Q: A tryptophan sits on a helix at the binding site of the target, a DUF1993 domain-containing protein. How does a 64-residue minibinder meet this surface?

The target sequence: MVLSWQDAFEILSTQSSKQTVNMPLSLYDTSIPVFIRGLTSLSHILTTAEKHASENSIPEVDIMEARLAPDMLPFQFQIWTICNTAKNSLVRLAGTESIPTADDQKTFKTMQERIKATIDILQAAGREQFEGAETKEVTMVIAKQERKFTGLSYLTTFAIPNFYFHVMAAYAILRMKGVPIGKGDYLAGGQS

The starting binder: MFLSEIQEYYLDLLEKGAMTADEVELFMEELSEDQEGIDTEEEYEEYEEIVEAARERLRELQEQ

The two are predicted to dock like this:
Amino acid sequence: MVLSWQDAFEILSTQSSKQTVNMPLSLYDTSIPVFIRGLTSLSHILTTAEKHASENSIPEVDIMEARLAPDMLPFQFQIWTICNTAKNSLVRLAGTESIPTADDQKTFKTMQERIKATIDILQAAGREQFEGAETKEVTMVIAKQERKFTGLSYLTTFAIPNFYFHVMAAYAILRMKGVPIGKGDYLAGGQS
Amino acid sequence: MFLSEIQEYYLDLLEKGAMTADEVELFMEELSEDQEGIDTEEEYEEYEEIVEAARERLRELQEQ
């Protein structure tokens, strides 16, 4: 007996009442896994950088204070901003209570601890906390000017771009210092 | 980074030693929301000085 497309559609529609087949894509799906993957890659890159620094007798401070240009900000600032952007995105989109974290990590060890803690915070987030986030008003103060977003425009025009701007800056500083990492480590570090 | 009036108030309390460890940690978290907007060396140096002062105070409170 050949199943007709009408029979298949009715089966799928019945299952949809239990699985919410027509539920729209959540900002959870486009934020939390993205940030966790990026933080995982960053941790892998830092492990490689620490090994390189040890093997070549490069003091940690020479990595932590390294910059791509004299007027760009140092490696440690890149790590702080990556972690802050990921955590603050969760707070802004999901209304989660902020967990205090100081911007004071200046060693590979303390940076890895912060990255792990940030991943743990993101992993604890529930997808249901993001209901309605797409149209939620998000307000930031940047350069003393108030900037208003929807949750969607916040994520797509600030949070994701800012996160990866600083991940790329961190990667590029390490690459300039001779750390043996490539695009694969940036895109899929710890998995590729 | 330009501090808000409330952040300037907390910085003054910090310098006077009038904050608890929990209040220092909360102040540093509030600064982290402003940190994402830092783009210049001057802003970074100001932020770093405030964070280091808060860290030093927190160490003093934890040594009591």

A: Every structure and binding effect described here is a prediction, and none has been measured. The tryptophan is the target's Trp80, and the binder's third helix rests against it through Tyr44 and Glu48. The binder's second helix runs across a more polar stretch of the target that includes Asn84, Lys87, Asn88 and Arg92.

Q: The first trial puts aspartate in place of Glu33 and lysine in place of Glu36, both on the binder's second helix. What happens?

A: Glu33 only grazes the target's Asn88 and Arg92. Glu36 lies against the target's Asn84, Thr85 and Phe158, hydrogen-bonds to Thr85 and Asn88, and forms a salt bridge with Arg92. Computed binding goes down sharply, and no reliable bound arrangement emerges. A positive charge facing Arg92 is a likely cause, though the substitutions came together.

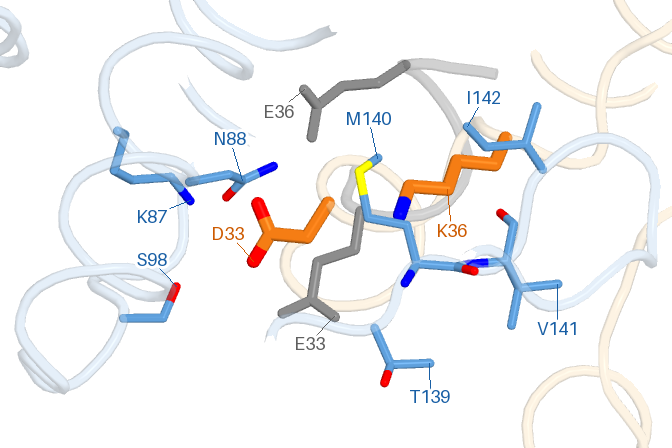
Lysine in place of Glu36 and aspartate in place of Glu33, overlaid on the earlier pose, with old side chains gray, new ones orange and target residues, including Lys87 and Asn88, blue. In every panel, a dashed line is a polar contact in that particular model; only those that persist from model to model count as bonds in the text.

Q: What about aspartate in place of Glu48?

A: Glu48 touches the target's Trp80 and pairs with its Lys106. The substitution is predicted to be tolerated, without gain, and is not kept. The shorter acid retains the salt bridge but leaves Trp80, suggesting that glutamate gets little from that ring.

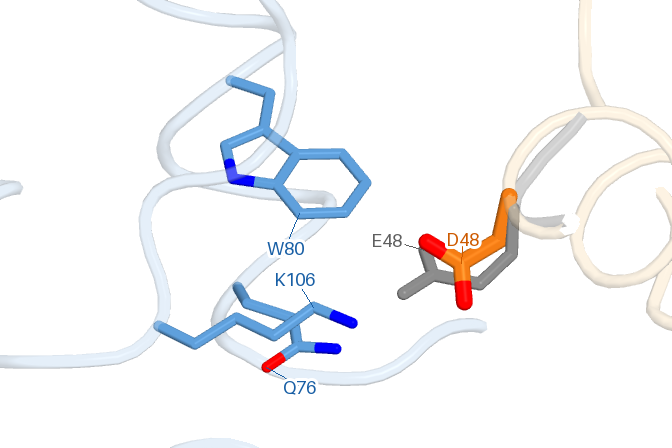
Aspartate in place of Glu48, beside the target's Gln76, Trp80 and Lys106.

Q: And glutamine in place of Glu36, with leucine in place of Ile38?

A: Glu36 holds its polar network, while Ile38, in the following loop, leans on the target's Phe77. The pair is predicted to weaken binding greatly, leaving the binder's placement uncertain. Glutamine has glutamate's size without its charge, so the salt bridge may matter, but leucine's different branching could also contribute.

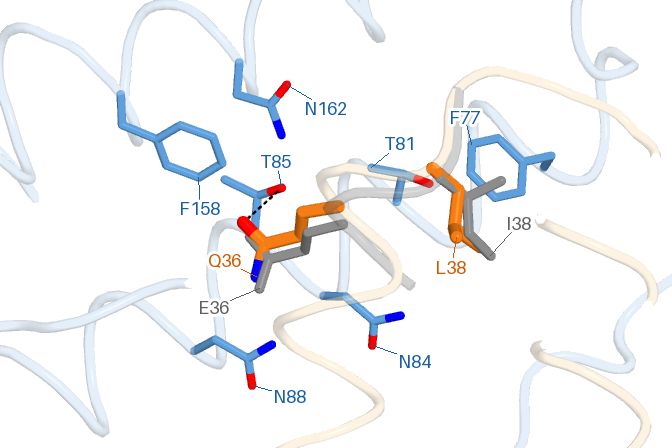
Glutamine in place of Glu36 and leucine in place of Ile38, with the target's Phe77, Asn88 and Phe158.

Q: Suppose the binder has serine in place of Gln35, leucine in place of Glu36 and tyrosine in place of Arg55?

A: Gln35, on the second helix, touches the target's Phe77 and Thr81 and hydrogen-bonds to Thr81 and Asn84. Arg55, on the third, pairs with the target's Asp104. The predicted effect is strongly negative, with no dependable complex. Neither leucine nor tyrosine can form a salt bridge and serine has less reach, so any of them could be responsible.

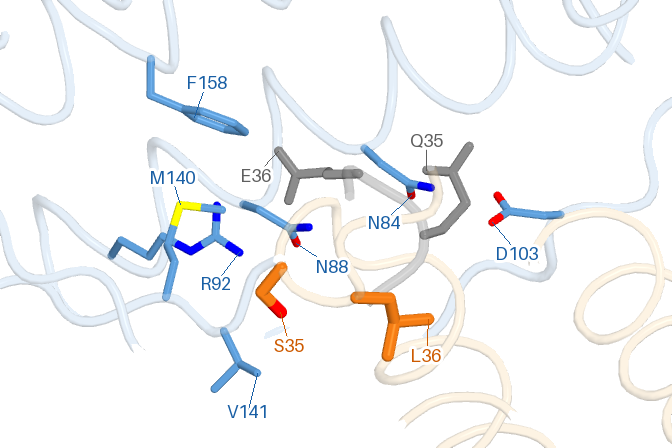
Leucine in place of Glu36 and serine in place of Gln35, overlaid on the earlier pose, with the target's Asn84, Asn88 and Arg92.

Q: How about tyrosine in place of Glu36, arginine in place of Tyr47 and tryptophan in place of Glu48?

A: The two acids pair with the target's Arg92 and Lys106, and Tyr47, on the third helix, hydrogen-bonds to the target's Asp103. This set is predicted to be severely damaging. The new contacts cannot be trusted, but exchanging both acids for bulky rings plausibly costs their charge pairing.

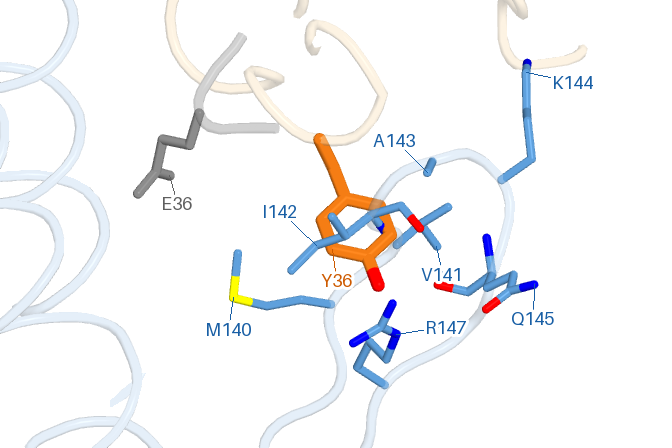
Tyrosine in place of Glu36, overlaid on the earlier pose, with the target's Met140, Val141 and Ile142.

Q: What does lysine in place of Glu36 do alone?

A: It removes the acid that engages the target's Thr85, Asn88 and Arg92. Computed binding goes down steeply, and the binder finds no convincing position. This substitution is thus damaging enough by itself, probably because lysine cannot accept hydrogen bonds and repels the arginine.

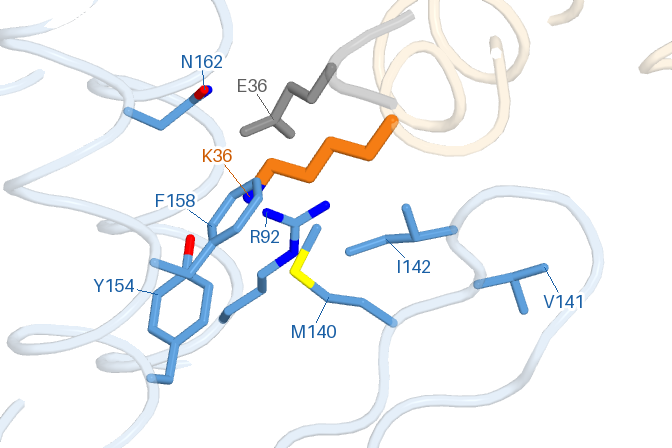
Lysine in place of Glu36, overlaid on the earlier pose, with the target's Arg92, Tyr154 and Phe158.

Q: What follows from aspartate in place of Ser4, asparagine in place of Glu33 and tryptophan in place of Glu41?

A: Ser4, in the opening loop, brushes the target's Lys144, as Glu33 does its Asn88 and Arg92. Glu41, on the third helix, forms a salt bridge with the target's Arg67. The trial is predicted to weaken binding. The faint contacts persist, tryptophan lies against the target's Arg67 and Pro74, and binder Met28 leaves target Ala102. The lost bridge or the lost packing may be the cause.

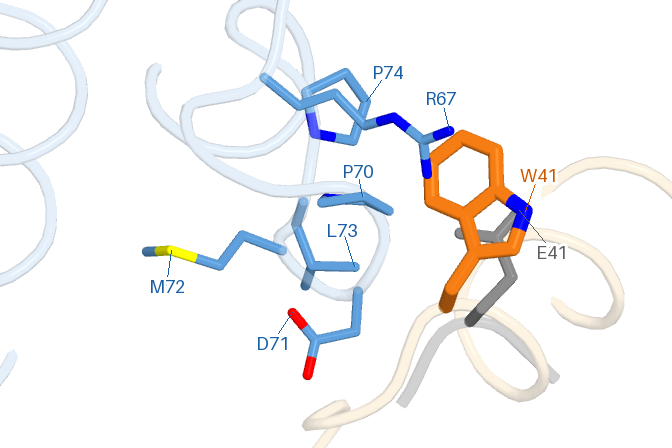
Tryptophan in place of Glu41, near the target's Arg67 and Pro74.

Q: And arginine in place of Glu29, lysine in place of Glu36 and lysine in place of Arg55?

A: Glu29, on the second helix, pairs with the target's Lys87, hydrogen-bonds to its Ser98 and Thr101 backbone, and touches Pro100. The other two bridge to the target's Arg92 and Asp104. The predicted effect is again strongly negative, with no trustworthy arrangement. Lysine at position 36 could explain this alone, so little is learned about its companions.

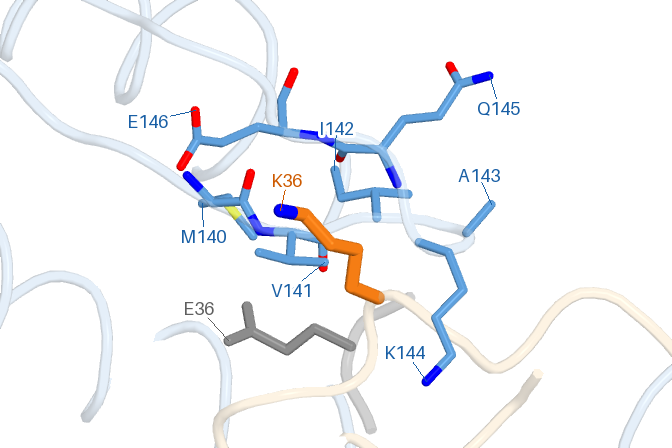
Lysine in place of Glu36, overlaid on the earlier pose, with the target's Met140, Ile142 and Lys144.

Q: What about tyrosine in place of Glu33?

A: Glu33 only skims the target's Asn88 and Arg92. Computed binding stays about level, so the starting binder remains the best design so far. The ring settles on Asn88 and binder Glu25 meets target Pro100, while binder Glu36 loses its packing with target Thr85. These shifts may cancel.

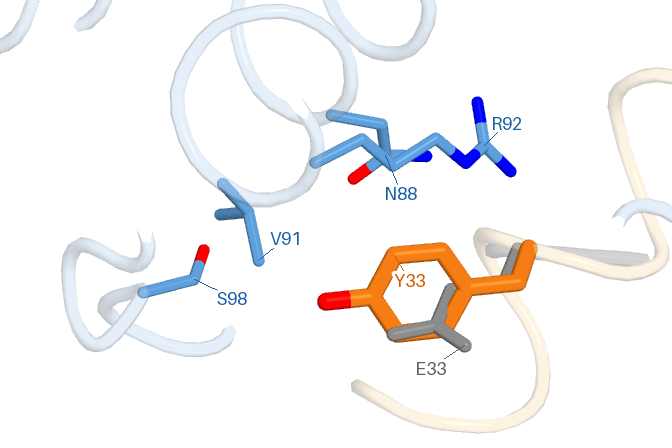
Tyrosine in place of Glu33, beside the target's Asn88 and Arg92.

Q: How does aspartate in place of Glu29 fare?

A: Glu29 reaches the target's Lys87 and the loop from Ser98 to Thr101. Computed binding goes up, making this the best design so far. Aspartate keeps the salt bridge, the Ser98 hydrogen bond and the Pro100 contact, but gives up the Thr101 bond and its packing against Ser98. Contacts do not explain the gain; perhaps a shorter side chain loses less freedom on binding.

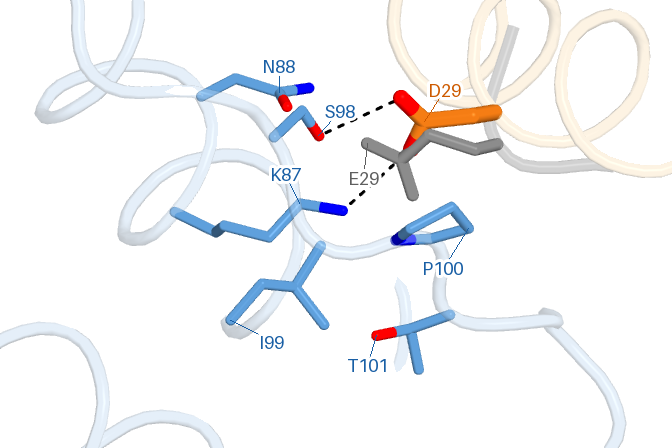
Aspartate in place of Glu29, with the target's Lys87, Ser98 and Pro100.

Q: And alanine in place of both Glu56 and Glu63?

A: Both sit on the third helix with no lasting target contact. The pair is predicted to be tolerated but brings no gain and is dropped. The alanines also stay clear of the target, which probably explains it.

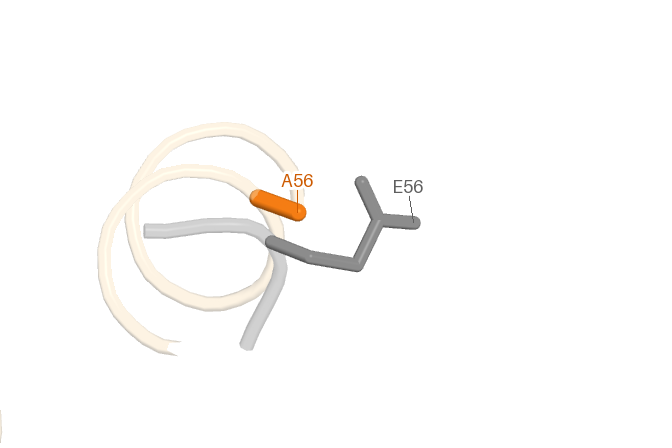
Alanine in place of Glu56, with no target residue near enough to draw.

Q: What does leucine in place of Glu25 do?

A: Glu25, on the second helix, scarcely reaches the target's Pro100. Leucine is predicted to strengthen binding and is carried forward. It too only grazes Pro100, though binder Ser32 gains a hydrogen bond to target Asn88. Leucine may suit the nonpolar proline or steady the helix, but its own contacts leave the reason open.

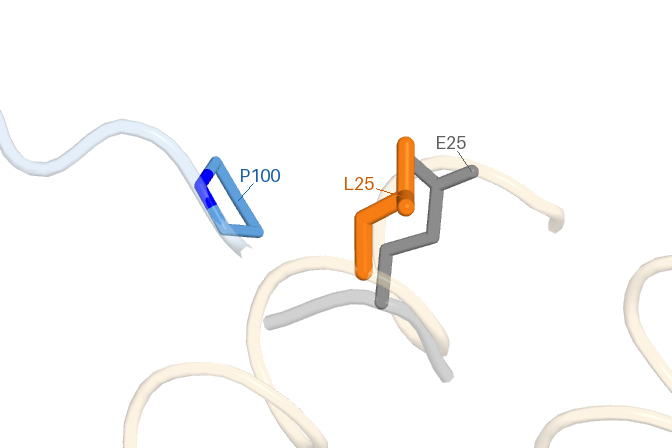
Leucine in place of Glu25, near the target's Pro100.

Q: What about isoleucine in place of Met28, asparagine in place of Gln35 and proline in place of Glu41?

A: Met28, on the second helix, touches target Ala102; Gln35 meets target Phe77, Thr81 and Asn84; Glu41 pairs with target Arg67. The combination is predicted to be advantageous, and all three are kept. Isoleucine holds Ala102, asparagine adds a hydrogen bond to target Asp103, and proline trades the salt bridge for contact with target Asp71. The binder's Ser32 loses its hydrogen bond, and its Glu36 some packing. The Asp103 bond or a stiffer start to the third helix may help, but neither is isolated.

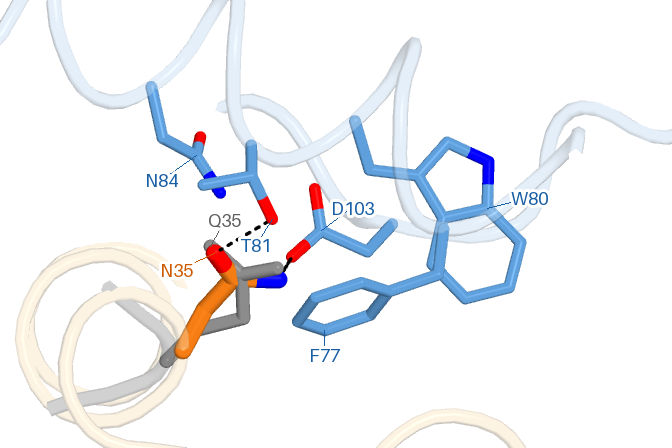
Asparagine in place of Gln35, among the target's Thr81, Asn84 and Asp103.

Q: And serine in place of Ile38?

A: Ile38 rests on the target's Phe77. Computed binding goes down a long way, with no reliable placement, and isoleucine stays. A small polar side chain presumably cannot cover the aromatic ring as a branched hydrocarbon does.

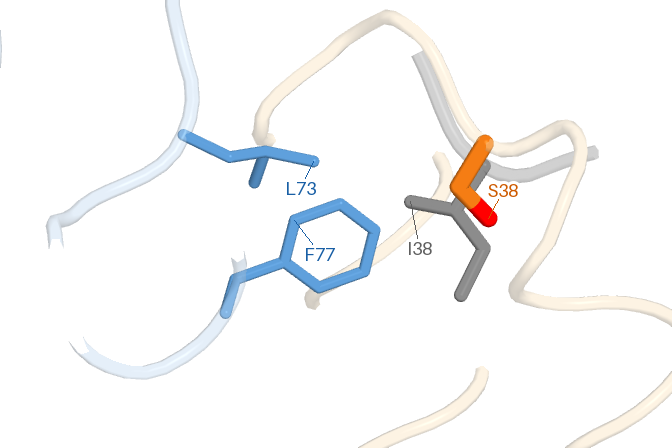
Serine in place of Ile38, with the target's Leu73 and Phe77.

Q: What comes of valine in place of both Gly37 and Glu48?

A: Gly37, ending the second helix, has no steady target contact. Glu48 now hydrogen-bonds to the target's Gln76 and pairs with its Lys106. The predicted effect is positive, and both valines are kept. Val37 reaches target Phe158 and Val48 meets target Trp80, while binder Ser32 and Glu36 regain their lost contacts. Covering the aromatic rings plausibly outweighs the salt bridge, though each valine's share is unknown.

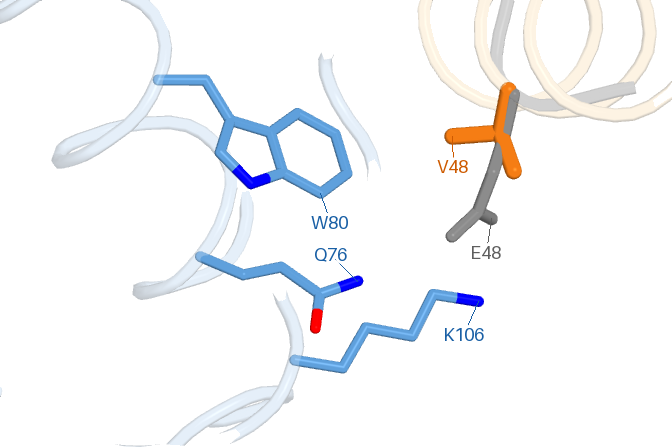
Valine in place of Glu48, beside the target's Gln76, Trp80 and Lys106.

Q: How about glycine in place of Met1 and leucine in place of Met19?

A: Both lie in loops, Met1 brushing the target's Lys144 and Met19 making no lasting contact. Together they are predicted to strengthen binding, giving the best design so far. The glycine backbone hydrogen-bonds to Lys144, leucine stays off the target, and binder Asn35 leaves target Phe77. A more flexible terminus may allow that bond, though leucine could act through the fold.

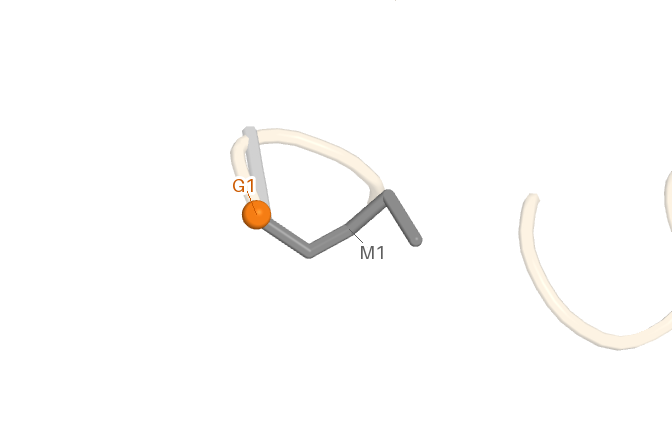
Glycine in place of Met1, with no target residue near enough to draw.

Q: And asparagine in place of Ser32, with histidine in place of Tyr47?

A: Ser32, on the second helix, touches target Asn84 and hydrogen-bonds to target Asn88; Tyr47 engages target Asp103. Computed binding goes down, and neither is kept. Histidine preserves the Asp103 contacts, while asparagine bonds to the target's Lys87 and Thr101 backbone instead of Asn88. Packing is gained and lost nearby, and binder Glu33 loses a salt bridge it had acquired with target Arg92. The larger residue at 32 may nudge the helix, though histidine could share the blame.

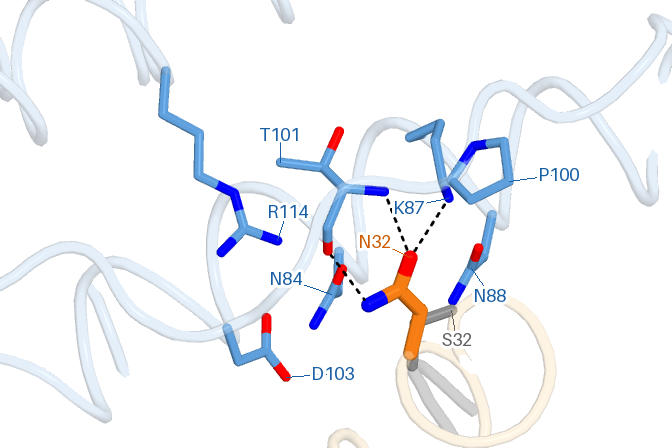
Asparagine in place of Ser32, with the target's Asn84, Lys87, Asn88 and Thr101.

Q: What about isoleucine in place of Phe2 and tyrosine in place of Leu11?

A: Phe2, in the opening loop, skims the target's Lys144, and Leu11, on the first helix, has no steady target contact. The predicted effect is neutral, and the pair is set aside. Both replacements stay peripheral, the likely reason, while packing against target Asn84 passes from binder Glu36 to Asn35.

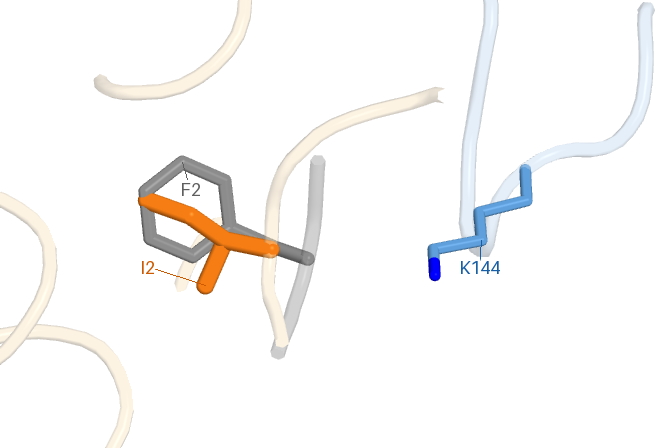
Isoleucine in place of Phe2, near the target's Lys144.

Q: Where do these trials leave the binder?

A: The best design overall is: GFLSEIQEYYLDLLEKGALTADEVLLFIDELSEDNEVIDTPEEYEEYVEIVEAARERLRELQEQ

It carries Gly1, Leu19, Leu25, Ile28, Asp29, Asn35, Val37, Pro41 and Val48. Its computed binding is far above the starting binder's, and its interface is predicted with confidence.

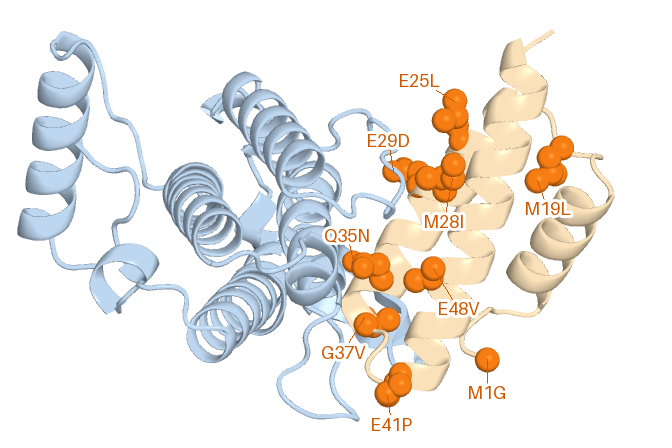
The whole final complex, with the target pale blue, the binder pale orange and side chains that differ from the start as orange spheres.

Q: What does this target want from a binder?

A: On the second helix, the predictions favor glutamate at 36, facing target Thr85, Asn88 and Arg92, and the shorter aspartate at 29, facing target Lys87. Compact polar residues at 32 and 35 supply hydrogen bonds, and leucine is preferred to glutamate at 25.

They also favor nonpolar cover for the target's aromatic rings: isoleucine at 38 on Phe77, and valines at 37 and 48, tested only together, on Phe158 and Trp80. The binder's Tyr44 spans target Phe77 and Trp80 but was never varied. Its Tyr47, Glu52 and Arg55 meet target Asp103, Lys106 and Asp104 respectively, though none was tested alone.

The clearest things to avoid are lysine at 36 and serine at 38. Every variant lacking the binder's Glu36 is predicted to bind far more weakly, while surface substitutions away from the target mostly make little computed difference.